The starting design is an 85-residue minibinder that rests two helices and a tail against the methylated-DNA-[protein]-cysteine S-methyltransferase DNA binding domain-containing protein from Chloroflexota. All structures and outcomes here are computed predictions about the interface, not measurements.

Target sequence: MNLPSPPDPQAFYEQVWLICKQIPAGRVTTYGQIASMIPPPAGIDPQIYQRIAPRWVGDAMTRAFSEDMVEGDHPAAVPWQRVINSQGRIAMREGGHGYREQMVRLEAEAVEFDSRDRVDFNRFGWEGPPQAWLTEHGFKQPKSLRAGSTHRSSDDSPEQLSLFP

Starting design: SSEETDNNLIKVISKIKDIKEFEKEMDKAAPILKKLGIKPSDFILMLTYYMNQNGIIPSDEQFAVLLKLQAKYDGGDGDDYYYDD

In silico complex, binder last:
């Protein structure tokens, strides 16, 4: 049983990919940060959207990963490797091909993983696209990754980016 | 058929009105869902989405429990989003 698709899946995924292409090499974002920039479709409660939209972003990244594996390196390819989970970890199954590929690509971009395979958002977190770009595309301000940094004393209690509007 | 699927979802949604009973049922269902390859947290999220789409607005108390359950099954186990086909 899979989660329901967005009301217009292709339109949602294209917005995700457009945002993802703005992430600079050597920076990372989260599924939740990308989701926070995309306005909720009509008819969806904002608190429900906040929880489900990161999963839809994940679906978009799966499509980008699969296409990249078929086409190889493409100049306009979506940099799916720059999206990780809110704990600073690669979200793919540990030991799988995608996990290793994402780690290798991020390391080639000089992104560092600590001894627990976590990326420090204070050092490598993306601040989001420029405001003019967000306005041009009708996107919202991104949630800050620094609020959910690995330096917080309550490490396993992220800001719950998916719990707050 | 989609009518049969909708009826099953409505039956599940009606059990959410008894939120303490739903929480107990989810604890029993979670290991079965995992064995079937269904993340319990995704199951709860799907249910809350379909409630919204059917015009069923959870009370603040129901919503708090649904979010608590979703976080309980999602955040503590290290079960991460799966990319690899």

The binder's third helix lies across the target's N-terminus and a hydrophobic patch that includes I44, I48, I52 and W56. Its fourth helix runs past target Q47, R51 and R55, and its tail reaches toward target Y31 and R93.

After D80T, how well does this binder bind? Probably about as well as before. Binder D80, in the tail, hydrogen-bonds to target N85, whereas threonine only grazes target A91, and binder Y81 loses its contact with target G58. These contacts seem to count for little, and the start remains the working design.

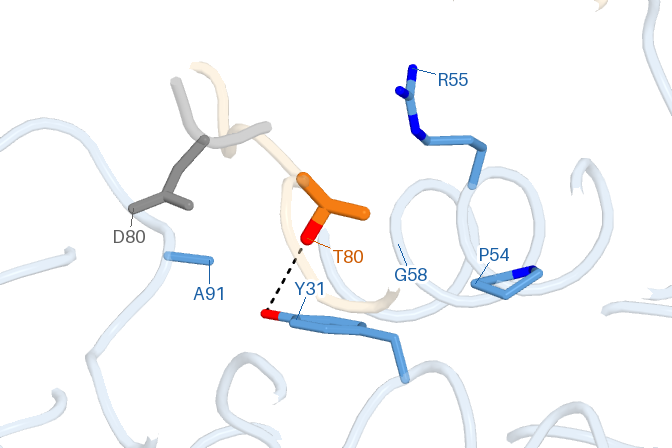
D80T near target Y31, R55 and A91, with the old side chain gray, the new one orange and target residues blue. Each close-up shows one of several predicted models, with close polar atoms joined by dashes; the text follows the consensus of the predictions, so the two can differ.

How would Q70V change engagement with the target? It is predicted to weaken it. Binder Q70, on helix 4, hydrogen-bonds to target R51, and with valine the binder cannot be placed reliably. Valine has no polar side-chain atom to accept that bond, a likely reason for the decline. Q70 stays.

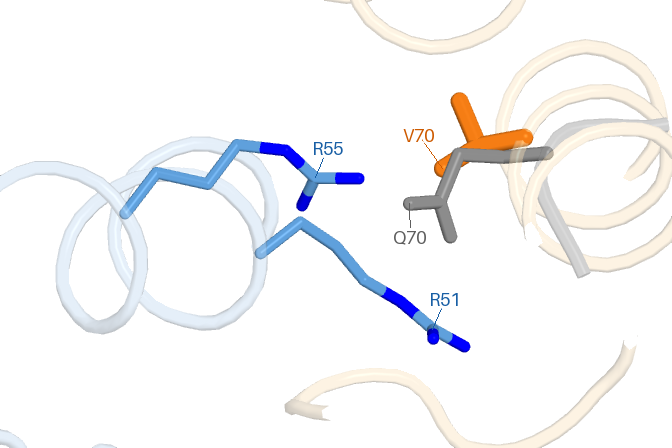
Q70V beside target R51 and R55.

What is the call on L45D: keep, cut or indifferent? Cut; predicted binding is far worse. Binder L45, on helix 3, nestles against target L3, R51 and I52, while the variant has no dependable binding arrangement. Burying a charge against leucine and isoleucine probably costs more than the nearby arginine can repay.

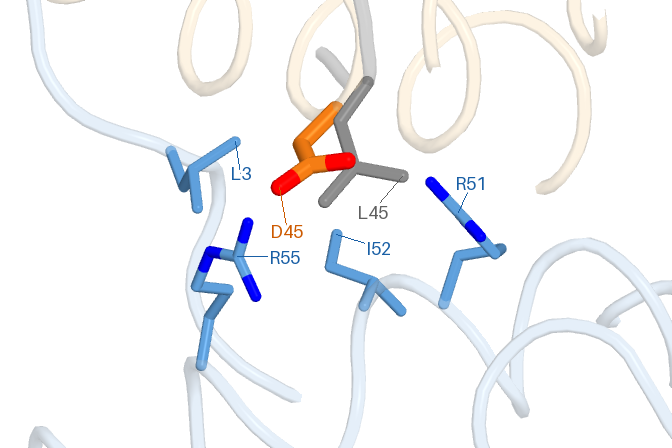
L45D among target L3, R51, I52 and R55.

Would I57K make the binder better? Probably, yes. Neither isoleucine nor lysine holds a consistent target contact from this binder loop in this round, so the contacts do not explain the gain. K57 joins the working design.

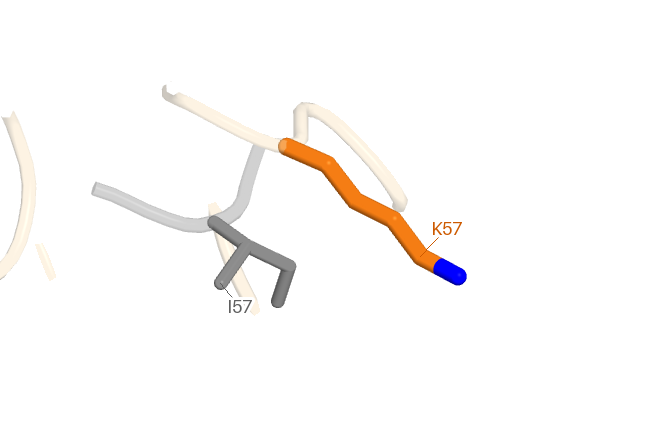
I57K, with no target residue close enough to be drawn.

Is D74T affinity-enhancing, affinity-reducing or neutral? Strongly affinity-reducing, by prediction. Binder D74, on helix 4, forms a salt bridge with target R55, and with threonine the binder's placement becomes uncertain. A neutral side chain presumably cannot replace that charge pairing, and D74 stays.

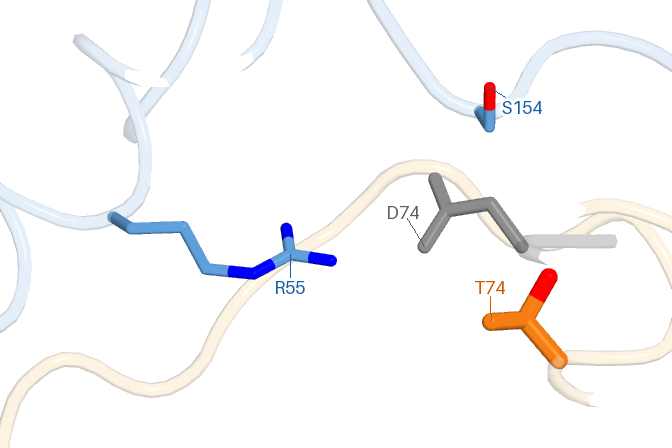
D74T with target R55 and S154.

Is the D85N variant a stronger or weaker binder than the working design? Neither; it is modelled as about on par. In the working design, the binder's terminal D85 lies against target R93 and forms a salt bridge with it. Asparagine makes no lasting contact, which suggests that this bridge is dispensable. The substitution is not carried forward.

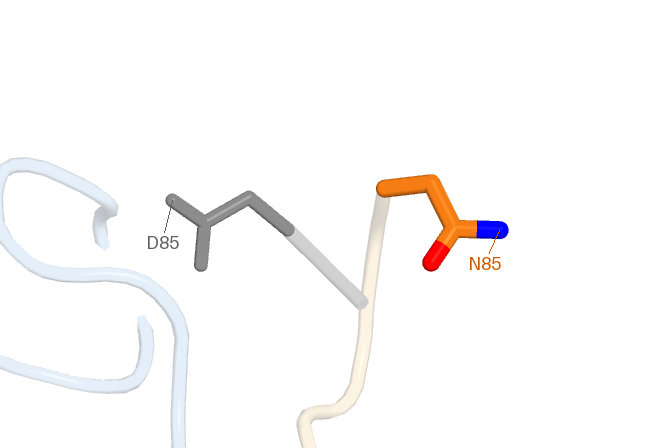
D85N, with no target residue near enough to show.

With G37P and D74G together, how well does the binder bind? Probably far less well than before. Binder G37, in a loop, only brushes target M1, while binder D74 pairs with target R55; the variant finds no convincing position. Losing the salt bridge would fit the D74T result, but proline stiffens loops and glycine loosens helices, so the blame cannot be assigned. Both are dropped.

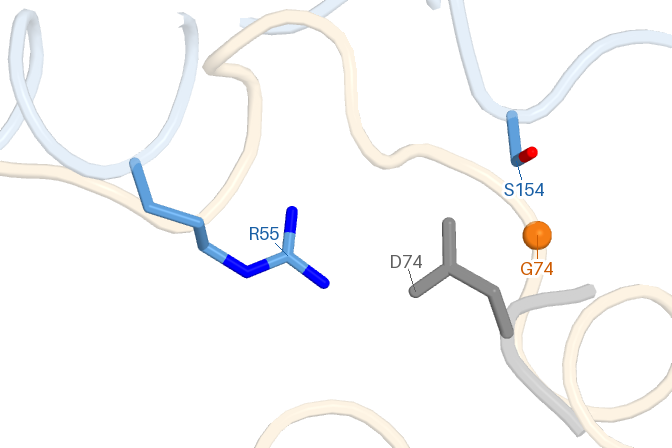
D74G with target R55 and S154.

What would Y82L do to engagement? It is expected to leave it about unchanged. In the working design, the binder's tail residue Y82 rests on target Y31 and A91, whereas leucine just skims A91. The aromatic ring appears unnecessary here, but with nothing gained, Y82 remains.

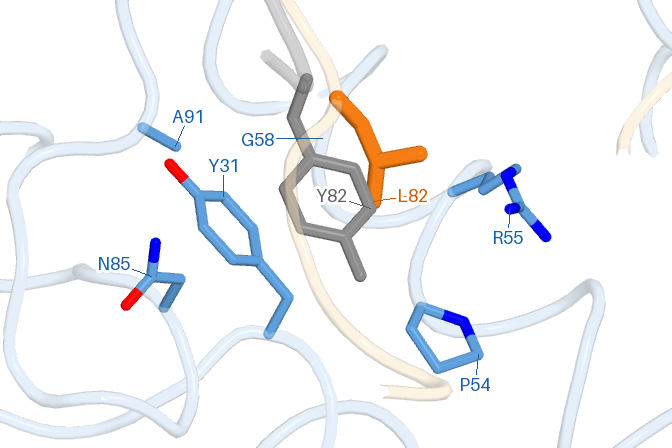
Y82L near target Y31, N85 and A91.

Keep, cut or indifferent for D85T? Indifferent; computed binding is flat. Threonine trades the binder's salt bridge with target R93 for a faint touch on target F65. Like asparagine, it removes the charge at no evident cost, perhaps because a chain end is mobile and exposed to water. The working design is unchanged.

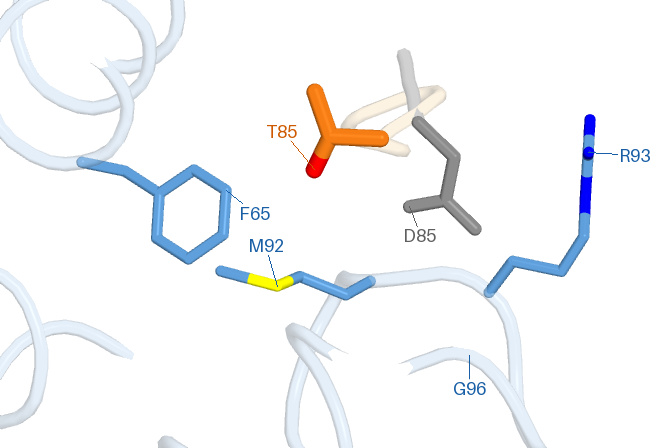
D85T near target F65, M92 and R93.

Would Q70W improve the binder? Probably not; it looks far worse. The hydrogen bond from binder Q70 to target R51 gives way to a complex that cannot be modelled with confidence. Since both small valine and bulky tryptophan fall short, the site seems to prefer a flexible hydrogen-bond acceptor, and crowding may add to tryptophan's penalty. Q70 is retained.

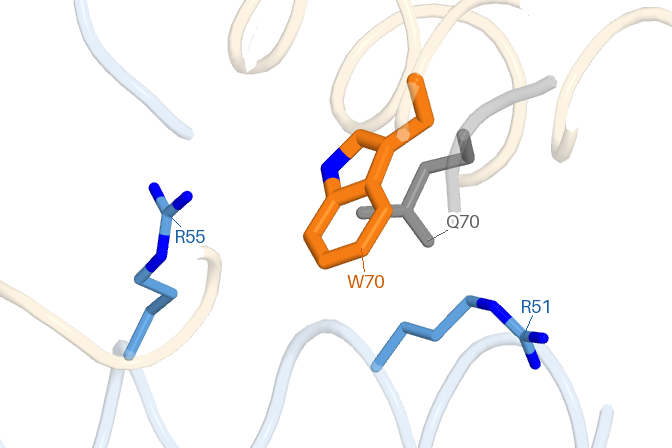
Q70W beside target R51 and R55.

Does T48L enhance affinity, reduce it or leave it alone? It is predicted to enhance it greatly. Binder T48, on helix 3, hardly reaches target I48, while leucine settles against it. A longer, wholly nonpolar side chain plausibly covers that isoleucine better, and leucine also suits a helix. Elsewhere, binder Q70 gains packing against target R51, and binder D85 loses its bridge to target R93. L48 is carried forward alongside K57.

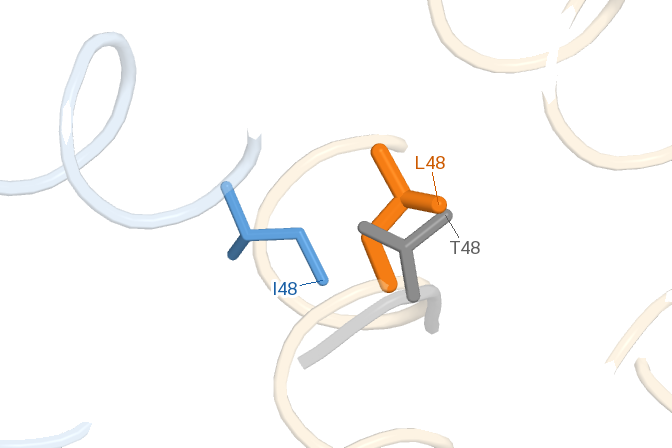
T48L beside target I48.

Do D6V and L67D together give a stronger or weaker binder than the working design? A much stronger one, as modelled. On helix 1, binder D6 has no stable contact, whereas valine meets the nonpolar side chain of target M1. On helix 4, binder L67 lies against target Q47 and R51, whereas aspartate forms a salt bridge with R51.

The binder also shifts. Its E3, L45 and L48 gain contacts with target M1, R55 and R51 respectively, while its F43, L45 and Y49 lose those with target M1, R51 and I44. Both substitutions make chemical sense, but neither can be credited alone. Both enter the working design.

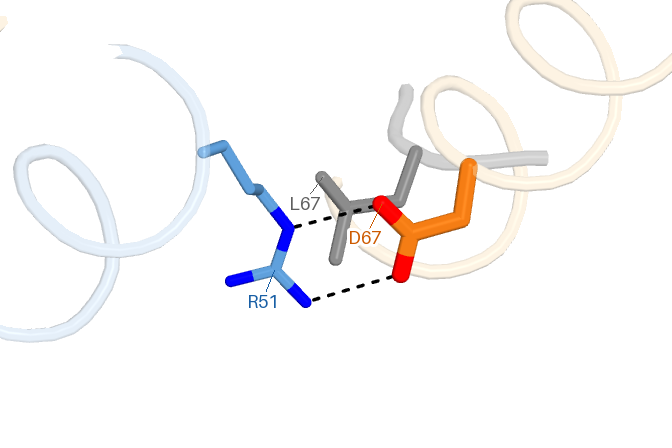
L67D beside target R51.

How well does the binder bind after N52F? Probably far less well. Binder N52, on helix 3, hydrogen-bonds to the backbone of target G43 and D45 and touches target I44 and I48. Phenylalanine leans on G43 and I44 but cannot make those bonds, which is the likely cost. The binder shifts, its D60 replaces K57 in bonding to target Q47, and its Y83 gains packing against target T62 and M92. N52 stays.

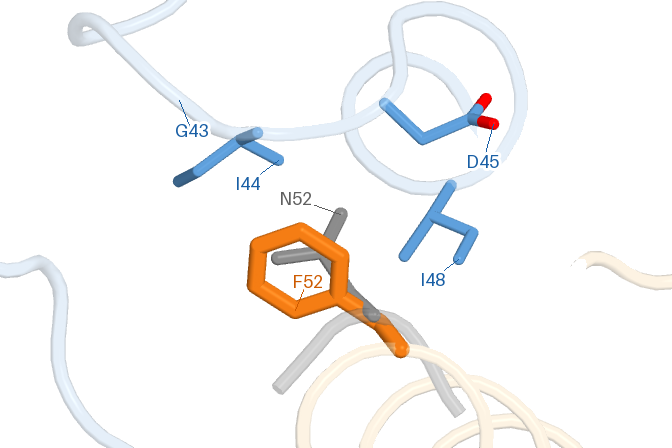
N52F among target G43, I44, D45 and I48.

How would N52L change engagement? It is predicted to weaken it sharply. Leucine, close to asparagine in size, preserves the contacts with target I44 and I48, and binder L45 even gains one with target L3. Yet the backbone hydrogen bonds vanish again, pointing to their loss, more than bulk, as the problem in both rounds. Leucine is set aside.

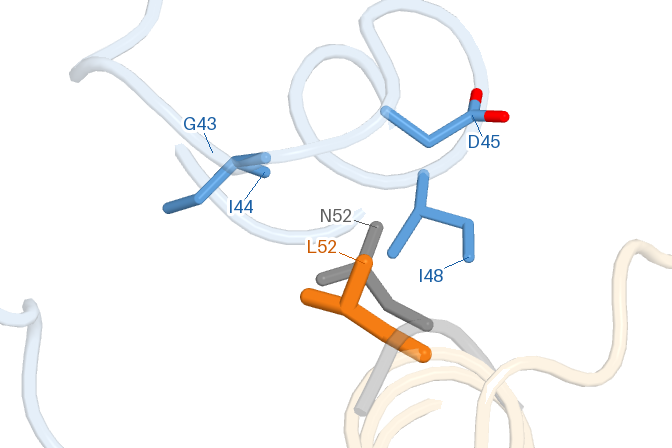
N52L among target G43, I44, D45 and I48.

Is Y81M one to keep, cut or treat with indifference? Indifference; predicted binding is flat. In the working design, binder Y81 only grazes target A91, and methionine does the same. There seems little to lose at this tail position, and Y81 remains.

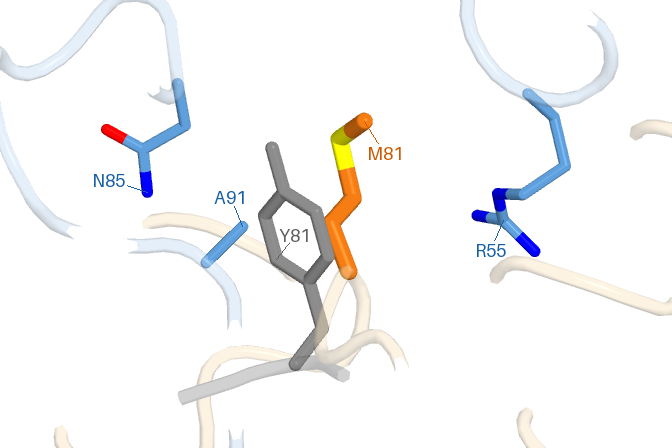
Y81M near target R55, N85 and A91.

Would F63Q make a better binder? Probably not; it looks much worse. Binder F63, on helix 4, sits against target Q47, I48 and R51, while glutamine scarcely reaches R51. The binder shifts: its L45 exchanges target I52 and R55 for L3 and R51, its L48 leaves target R51, and its Y83 picks up packing against target T62. The broad nonpolar ring probably helps seat both helices, and F63 stays.

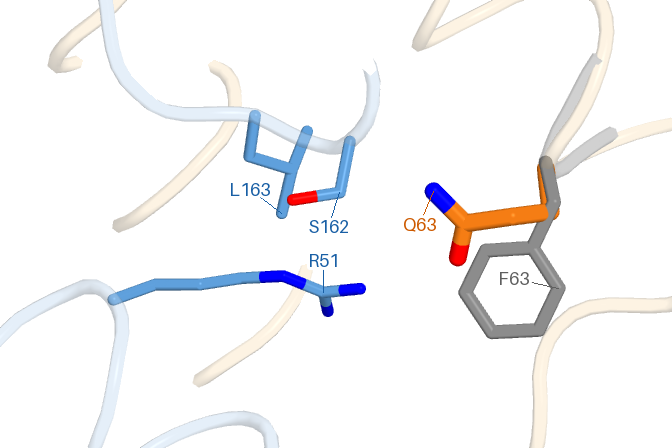
F63Q with target R51, S162 and L163.

The best design of the series carries D6V, T48L, I57K and L67D. It is predicted to bind far better than the start, with a confidently modelled interface.

Final design: SSEETVNNLIKVISKIKDIKEFEKEMDKAAPILKKLGIKPSDFILMLLYYMNQNGIKPSDEQFAVLDKLQAKYDGGDGDDYYYDD

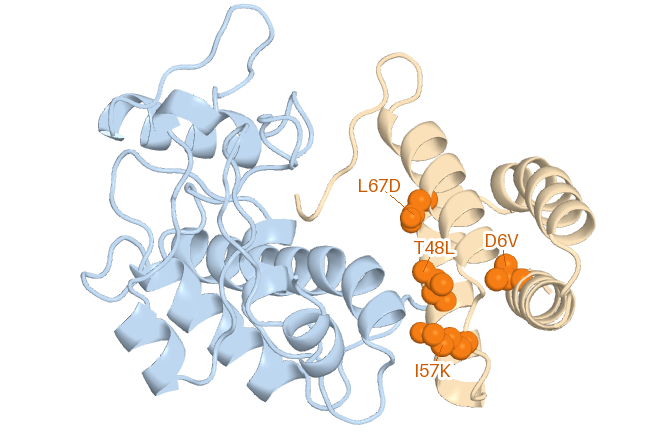
The whole final complex, with the target pale blue, the binder pale orange and side chains that differ from the start as orange spheres.

Against this target, the predictions favor nonpolar cover over target I48 and I52, supplied by binder L45, L48 and F63. Beside that patch they favor asparagine at binder position 52, whose amide bonds to the backbone of target G43 and D45. Binder D42, M46 and Y49 also line the interface, though no round tests them.

Around target R51 and R55, the predictions favor acidic or hydrogen-bonding partners. Binder D67 pairs with R51, though its benefit is seen only together with binder V6 on target M1. Binder Q70 and D74 outperform their tested replacements, even though neither holds a steady contact in the final model. Lysine is favored at binder position 57, where it ends up forming a salt bridge with target D45 and a hydrogen bond with target Q47.

The changes to avoid, as modelled, are an acid at binder position 45, hydrophobic replacements at 52 or 70, a polar replacement for the ring at 63, and removal of the charge at 74. Tail positions 80, 81, 82 and 85 tolerate the substitutions tried, so predicted binding appears to rest mainly on the helices.